Client: The target is a DUF2786 domain-containing protein from Sphingobium.

Target sequence: MTRQELLAKIRKCLAMSKSANEHEAAAALATVRRLMEQYGVDQADVDLIDAGEYRAKGSCAWTPTRWETLLAVTVARAIPTTAISCGDTGWAFVGLTPNPEIASYAFGTLYRQLKRARTAYMATNLKRVKSPRRKTARADAFCEGWVVAVRVKIEALCPEAEMPEVVRAYIARNFRAVALLPRETAASGAAAENDRDHGWSAGRKVDLNQAVTSTRQELLA

Starting minibinder: MKILKEYEVDEAFDLEKEAKKKAKLKQKTNFGEWYEYTSDNGLVFRLFKDKDGNLYPAALNFKKRKK

Backbone model:
């Protein structure tokens, strides 16, 4: 049994422990205590039972690009969660269940679409750019425009929300913050602005209903 | 890859709030502006500001606690 499956079972039993039926409530509490003892779950884990995390791969870089980071934060706003960069283990989306799983799927879907668009842009509009470093910087500018277009569409659909205290406590219990080496500067100038314009035009065409709304409805059913 | 410092998550979130107030413009782009804040202990916080003035803190770098 995975830890996620275990915590889901404990959560259901805790809901049943609030039953007006005394026998049902007592049995549920006994089940919770047995599972906690059997699997080494302490009371602090149970106090935070409504918070959870789900992982999504991106580049798995220790310092993701600005566009990848903006995409993760944008998804986390739309499906209220906190996006956490965890280096070579990718992203963690932390929030009230079931939002972490929904956000993780949405990020993965959008990330794959963007990576395909980036590759196509490199193969067409940037095919004559010979410097690998310059080609990468310009492709990253394209991705920035793409993510901004998606962000505009998402913001029109979803209000901003504050982080619940239980989510903040979950993160503090399970993670430590880290400082890393300084980051690289991004491309600038007219060529990069043109790349961002192309990215924006491509990002406007993204179908968010499959990536965000449909996933949310499916998981909430 | 080199981790320069580990610190508590609550401290990171408190510094992020300070960064929203104190971050300085690093780069203008045609779709918004990138800001940075460096704390007194050397931590760097990045933020994106869109054309409507909405501020998006970049995600923080975290590591799973040992149990």
């Amino acid at each position: 049994m995975t830890r996620q499956e275990l915590l889901a079972k404990i959560r259901k039993c805790l809901a049943m422990s609030k039953s007006a039926n005394e026998h049902e409530a007592a049995a549920a509490l006994a089940t919770v205590r047995r599972l906690m003892e059997q699997y080494g779950v302490d009371q602090a884990d149970v106090d935070l039972i409504d918070a959870g995390e789900y992982r999504a791969k991106g580049s798995c870089a220790w310092t993701p690009t600005r566009w990848e980071t903006l995409l993760a934060v944008t998804v986390a706003r739309a499906i209220p969660t906190t996006a956490i960069s965890c280096g070579d283990t990718g992203w963690a989306f932390v929030g009230l269940t079931p939002n972490p799983e929904i956000a993780s799927y949405a990020f993965g879907t959008l990330y794959r679409q963007l990576k395909r668009a980036r590759t196509a842009y490199m193969a067409t509009n940037l095919k004559r750019v010979k410097s690998p470093r310059r080609k990468t910087a310009r492709a990253d500018a394209f991705c920035e425009g793409w993510v901004v277009a998606v962000r505009v569409k998402i913001e029109a659909l979803c209000p901003e929300a504050e982080m619940p205290e239980v989510v903040r406590a979950y993160i503090a219990r399970n993670f430590r913050a880290v400082a890393l080496l300084p980051r690289e500067t991004a491309a600038s100038g007219a060529a990069a602005e043109n790349d961002r314009d192309h990215g924006w035009s491509a990002g406007r065409k993204v179908d968010l209903n499959q990536a965000v709304t449909s996933t949310r409805q499916e998981l909430l059913a | 890859m080199k981790i320069l410092k580990e610190y508590e998550v609550d401290e990171a979130f408190d510094l992020e709030k300070e960064a929203k107030k104190k971050a300085k413009l690093k780069q203008k782009t045609n779709f918004g502006e990138w800001y940075e804040y460096t704390s007194d202990n050397g931590l760097v916080f990045r933020l994106f500001k869109d054309k409507d003035g909405n501020l998006y803190p970049a995600a923080l770098n975290f590591k799973k606690r040992k149990k």

Consultant: No binder here has been made or tested; structures and binding effects alike are predictions.

Client: Assume N54K and A58L are introduced into the binder. Is binding predicted to drop?

Consultant: No, it's predicted to rise. In a binder loop, A58 only grazes target T69 and V73, whereas L58 rests against the target's helical T69 and L70. K54 gives up a hydrogen bond to target E155 and sits near the like-charged target R77. Leucine's added nonpolar contact is the likelier benefit, though the edits aren't separated. Both carry forward into the best design so far.

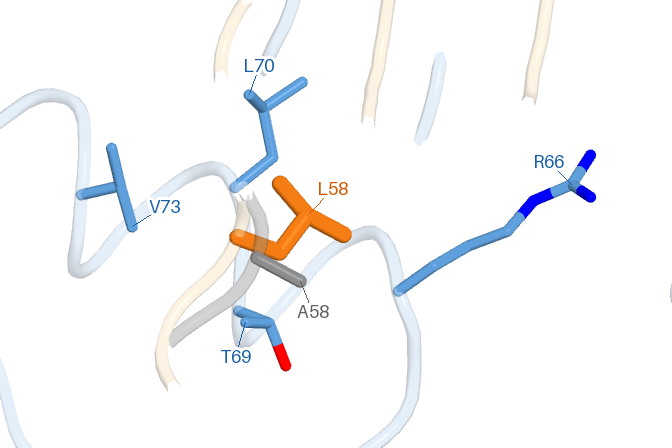
A58L beside target R66, T69, L70 and V73, with the old side chain gray, the new one orange and target residues blue. Here and below, any dashes link polar atoms that lie close in one sampled model; the text goes by what most predictions agree on, which may be fewer bonds.

Client: Characterise the binding outcome of L43F with R46E.

Consultant: Predicted binding is about the same as for the best design so far. On a binder strand, F43 extends leucine's contact with target A179 to A177 and V178. E46 turns a like-charge encounter with target R183 into a salt bridge, but loses hydrogen bonds to target T69 and the P64 backbone. Gains and losses may cancel, and neither edit is kept.

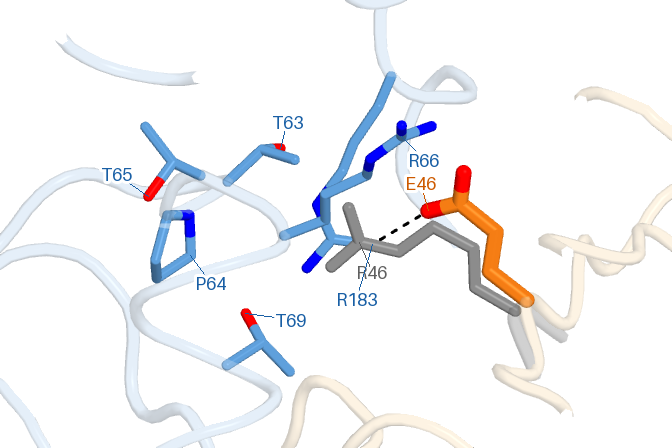
R46E near target P64, T69 and R183.

Client: How would Q27R and R65Q change the interaction?

Consultant: They would greatly weaken it, by prediction, so both are dropped. R27 trades hydrogen bonds with target R66 and the A187 backbone for salt bridges to E193 and D197. Near the binder's tail, R65 hydrogen-bonds to the target backbone from A172 to F175; Q65 lies along R176 and V178 instead. Losing that anchorage at a helix end may be costly, but either edit could be responsible.

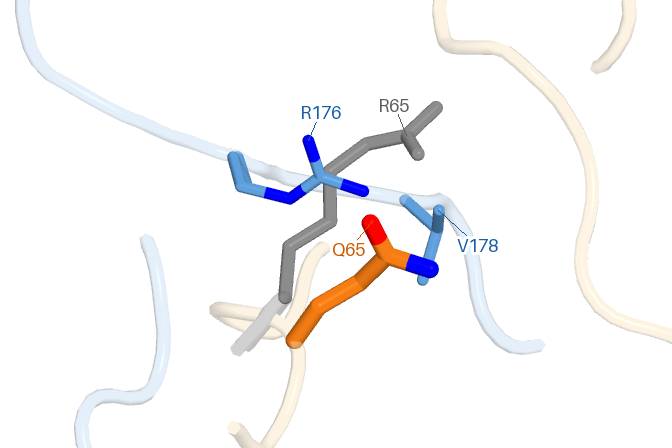
R65Q near target R176 and V178, with the old binder laid onto the new pose.

Client: Do L58M and F62L leave binding unchanged?

Consultant: Yes, essentially unchanged in the prediction. M58 touches target T69 and L70 just as leucine does. On a binder strand, L62 loses phenylalanine's contact with target I171 but retains I84, F175, R176 and A177. Both sites seem to accept other sizeable nonpolar side chains. Neither edit is adopted.

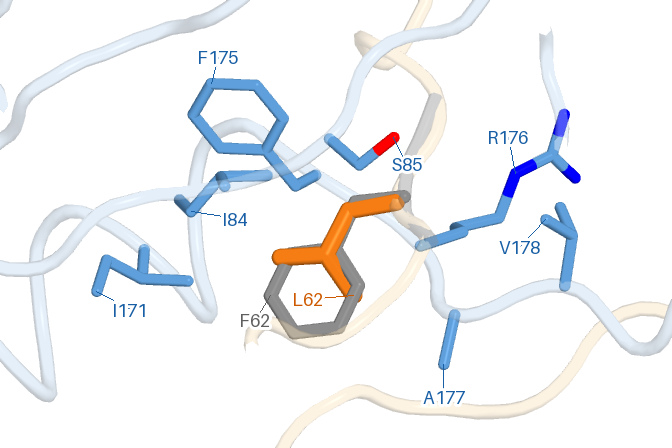
F62L among target I84, I171, F175 and A177.

Client: Assume D14A and L60M go in. Is binding predicted to drop?

Consultant: No, it's predicted to stay level. A14, in the binder's helix, loses a salt bridge to target R168, which therefore looks dispensable. Binder position 60 bonds to target S85 through its backbone, which methionine does equally well. The best design so far stands.

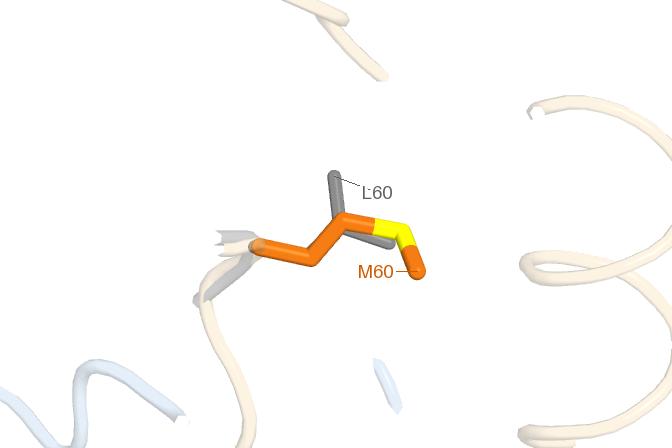
L60M, with no target residue close enough to be drawn.

Client: Characterise the outcome of V9L with N61S.

Consultant: Impaired binding is predicted, and both are discarded. In the binder's helix, V9 nestles against target I171, A172, F175 and R176; L9 reaches R168 but leaves F175 and R176. S61 exchanges a hydrogen bond to target S85 for one to the W62 backbone. Binder F13 also loses target I171, so the longer leucine may unseat the helix, though its effect isn't isolated.

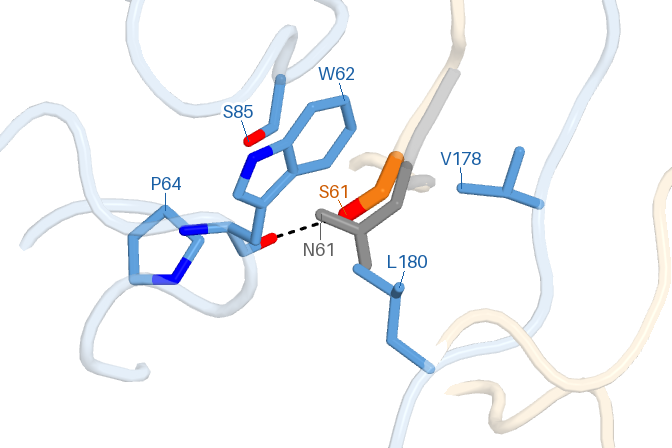
N61S near target W62, S85, V178 and L180.

Client: How would E6R and A59E change the interaction?

Consultant: They're expected to weaken it, so neither stays. In the binder's opening loop, R6 forfeits glutamate's salt bridge with target R176. E59 leaves alanine's spot against target W91 and pairs with R66. The binder shifts, and its L4 loses a backbone bond to target A179. Reversing a matched charge or crowding a charged group into a small nonpolar site could each explain this.

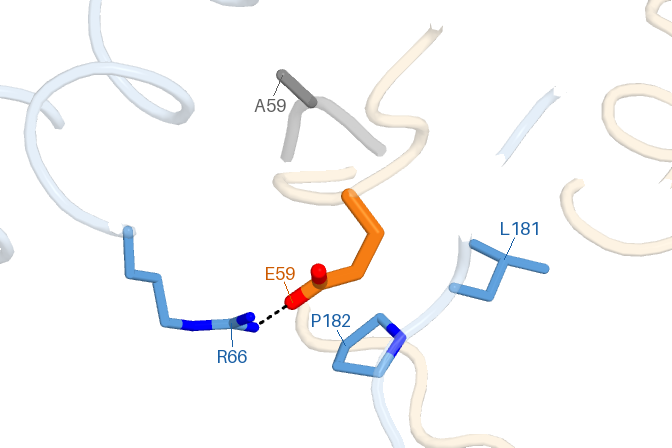
A59E near target R66, L181 and P182, with the old binder laid onto the new pose.

Client: Do F31L and F62M leave binding unchanged?

Consultant: No, predicted binding goes up. In a binder loop, L31 stays against the target's helical R196 and W200, leaves V148 and D197, and picks up G145. M62 keeps all of phenylalanine's partners, including target I171. Binder Y7 gains contact with target A177 and A179, while binder N30 loses hydrogen bonding to E193. Flexible side chains may fit more comfortably, but the contacts don't settle why. Both edits join the best design so far.

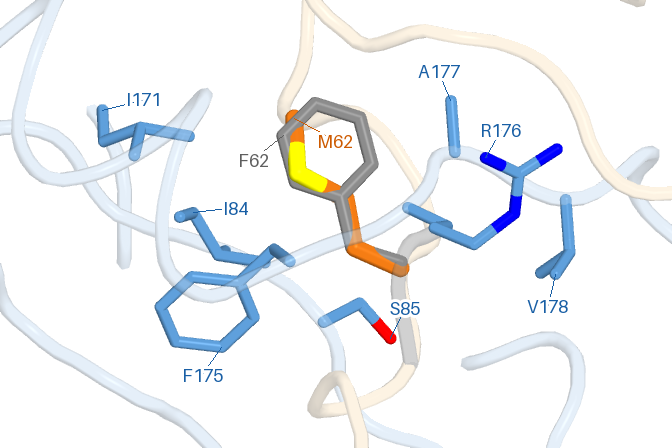
F62M among target I84, I171, F175 and A177.

Client: Assume Y7I and K63V are added. Is binding predicted to drop?

Consultant: No, it's predicted to hold steady. I7 loses tyrosine's contact along target A177 to A179, while V63 keeps target V178 and adds W62. Their backbone bonds, to target A177 and R176 respectively, survive and may matter more than the side chains. Neither edit is retained.

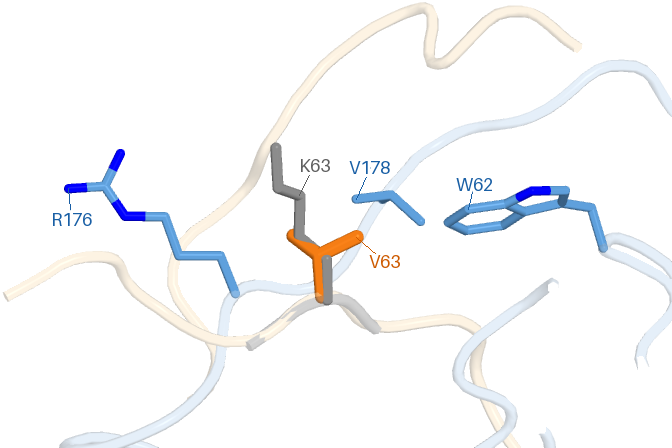
K63V beside target W62, R176 and V178.

Client: Characterise the outcome of D14K with R65N.

Consultant: Binding is modelled as roughly unchanged, so neither is kept. K14 loses the salt bridge to target R168, again without evident cost. N65 swaps hydrogen bonds to the target's A172 and F175 backbone for one to R173. Unlike Q65, it stays with target N174 and F175, suggesting that holding this location matters more than having arginine.

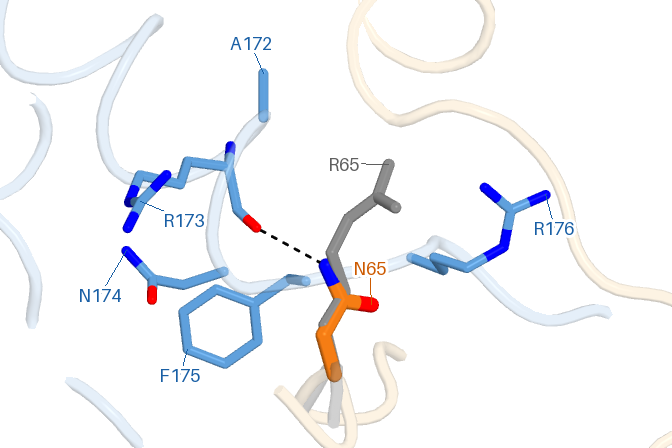
R65N alongside target A172 to R176.

Client: How would Q27S and R46Q change the interaction?

Consultant: They likely wouldn't change it, according to the prediction. On the binder's strands, S27 keeps the hydrogen bond to target R66 but loses A187, and Q46 bonds to target R183 in place of P64 and T69. These neutral polar groups seem to be adequate substitutes, but neither carries forward.

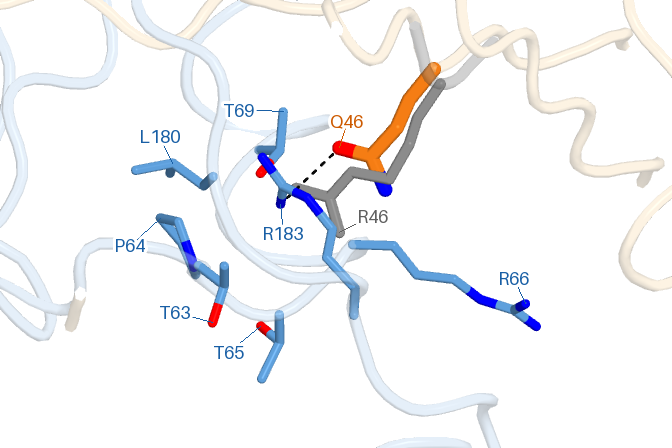
R46Q near target P64, T69 and R183.

Client: Do E8D and N61L leave binding unchanged?

Consultant: Yes, the prediction is about level. The shorter D8 preserves the salt bridge with target R176. L61 loses hydrogen bonds to target W62 and S85 but lies against both, as well as C86, V178 and L180. Nonpolar contact may compensate in a way serine cannot. The best design so far stays.

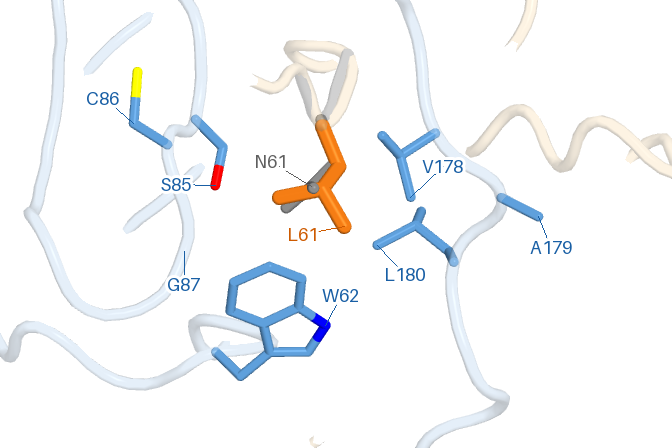
N61L among target W62, S85, C86, V178 and L180.

Client: Assume P57L and K63R are introduced. Is binding predicted to drop?

Consultant: No, it's predicted to stay much the same. L57, like proline, only brushes target V73. R63 repeats lysine's backbone bond to target R176 and its contact with V178. Neither offers the target anything new, and neither is adopted.

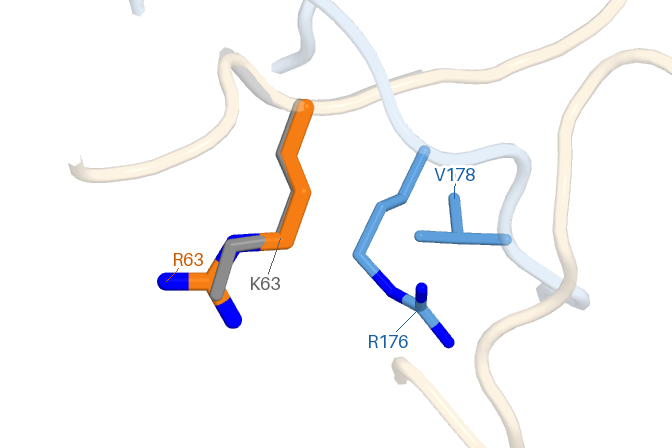
K63R beside target R176 and V178.

Client: Characterise the outcome of L31F with K64R.

Consultant: Essentially unchanged binding is predicted, and both are set aside. F31 regains target V148 and D197 and leaves G145. R64 keeps lysine's salt bridge with target E53, though it approaches the like-charged R55. Restoring phenylalanine at no clear cost hints that F62M contributes more to the earlier gain, but K64R clouds that inference.

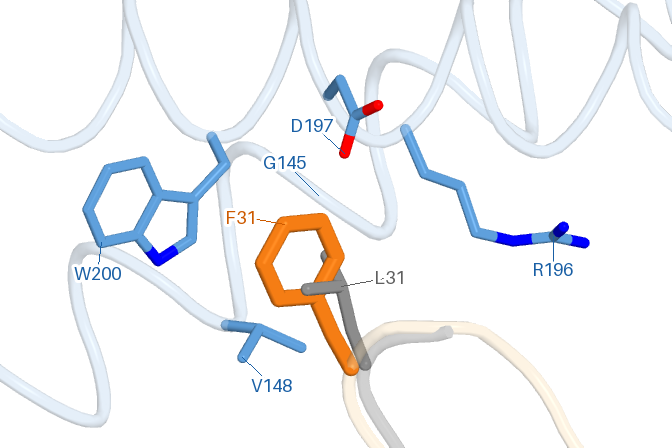
L31F among target G145, V148, R196, D197 and W200.

Client: How would L58A and A59V change the interaction?

Consultant: They would weaken it, the prediction says, so neither is kept. A58 loses the contact with target T69 and L70. V59 touches target T69 and W91 but leaves A83, and binder R46 loses its hydrogen bonds. This fits a need for bulk at binder position 58, although valine may also crowd position 59.

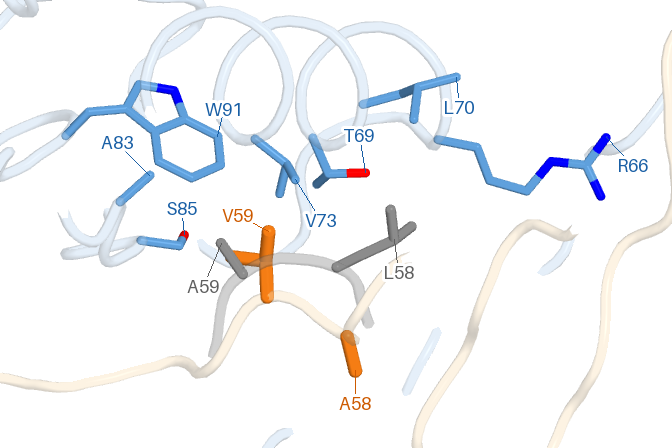
L58A and A59V near target T69, L70, A83 and W91.

Client: Which design is best overall, and what does this target want?

Consultant: The mutant combining F31L, N54K, A58L and F62M, which is predicted to bind far better than the start, with a confidently modelled interface.

Its sequence: MKILKEYEVDEAFDLEKEAKKKAKLKQKTNLGEWYEYTSDNGLVFRLFKDKDGKLYPLALNMKKRKK

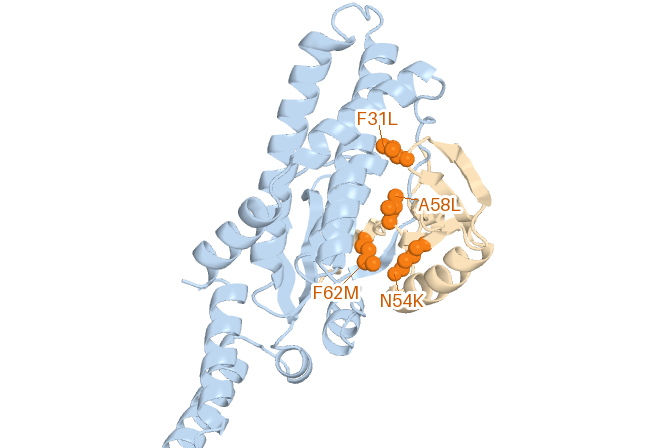
The final complex, with the target pale blue, the binder pale orange and side chains that differ from the start as orange spheres.

Consultant: The predictions favor backbone pairing of binder positions 5, 7 and 60 to 65 with target S85 and the N174 to A179 stretch. Around that framework, they favor nonpolar side chains: leucine or methionine at binder 58 against target T69 and L70, methionine at 62 against I84, I171 and F175, and leucine or phenylalanine at 31 against R196 and W200. Small residues appear to suit binder 9 and 59, where valine and alanine remain.

They also favor keeping binder acids at 6 and 8 near target R176, a base at 64 near E53, glutamine or serine at 27 for R66, and arginine or asparagine at 65 for the backbone around N174. Binder positions 14, 46, 57 and 63 look tolerant.

The pairs to avoid are Q27R with R65Q above all, then V9L with N61S, E6R with A59E, and L58A with A59V, though no single edit can take the blame. New salt bridges alone are no guarantee of better predicted binding, especially when existing backbone bonds or nonpolar contacts are lost along the way.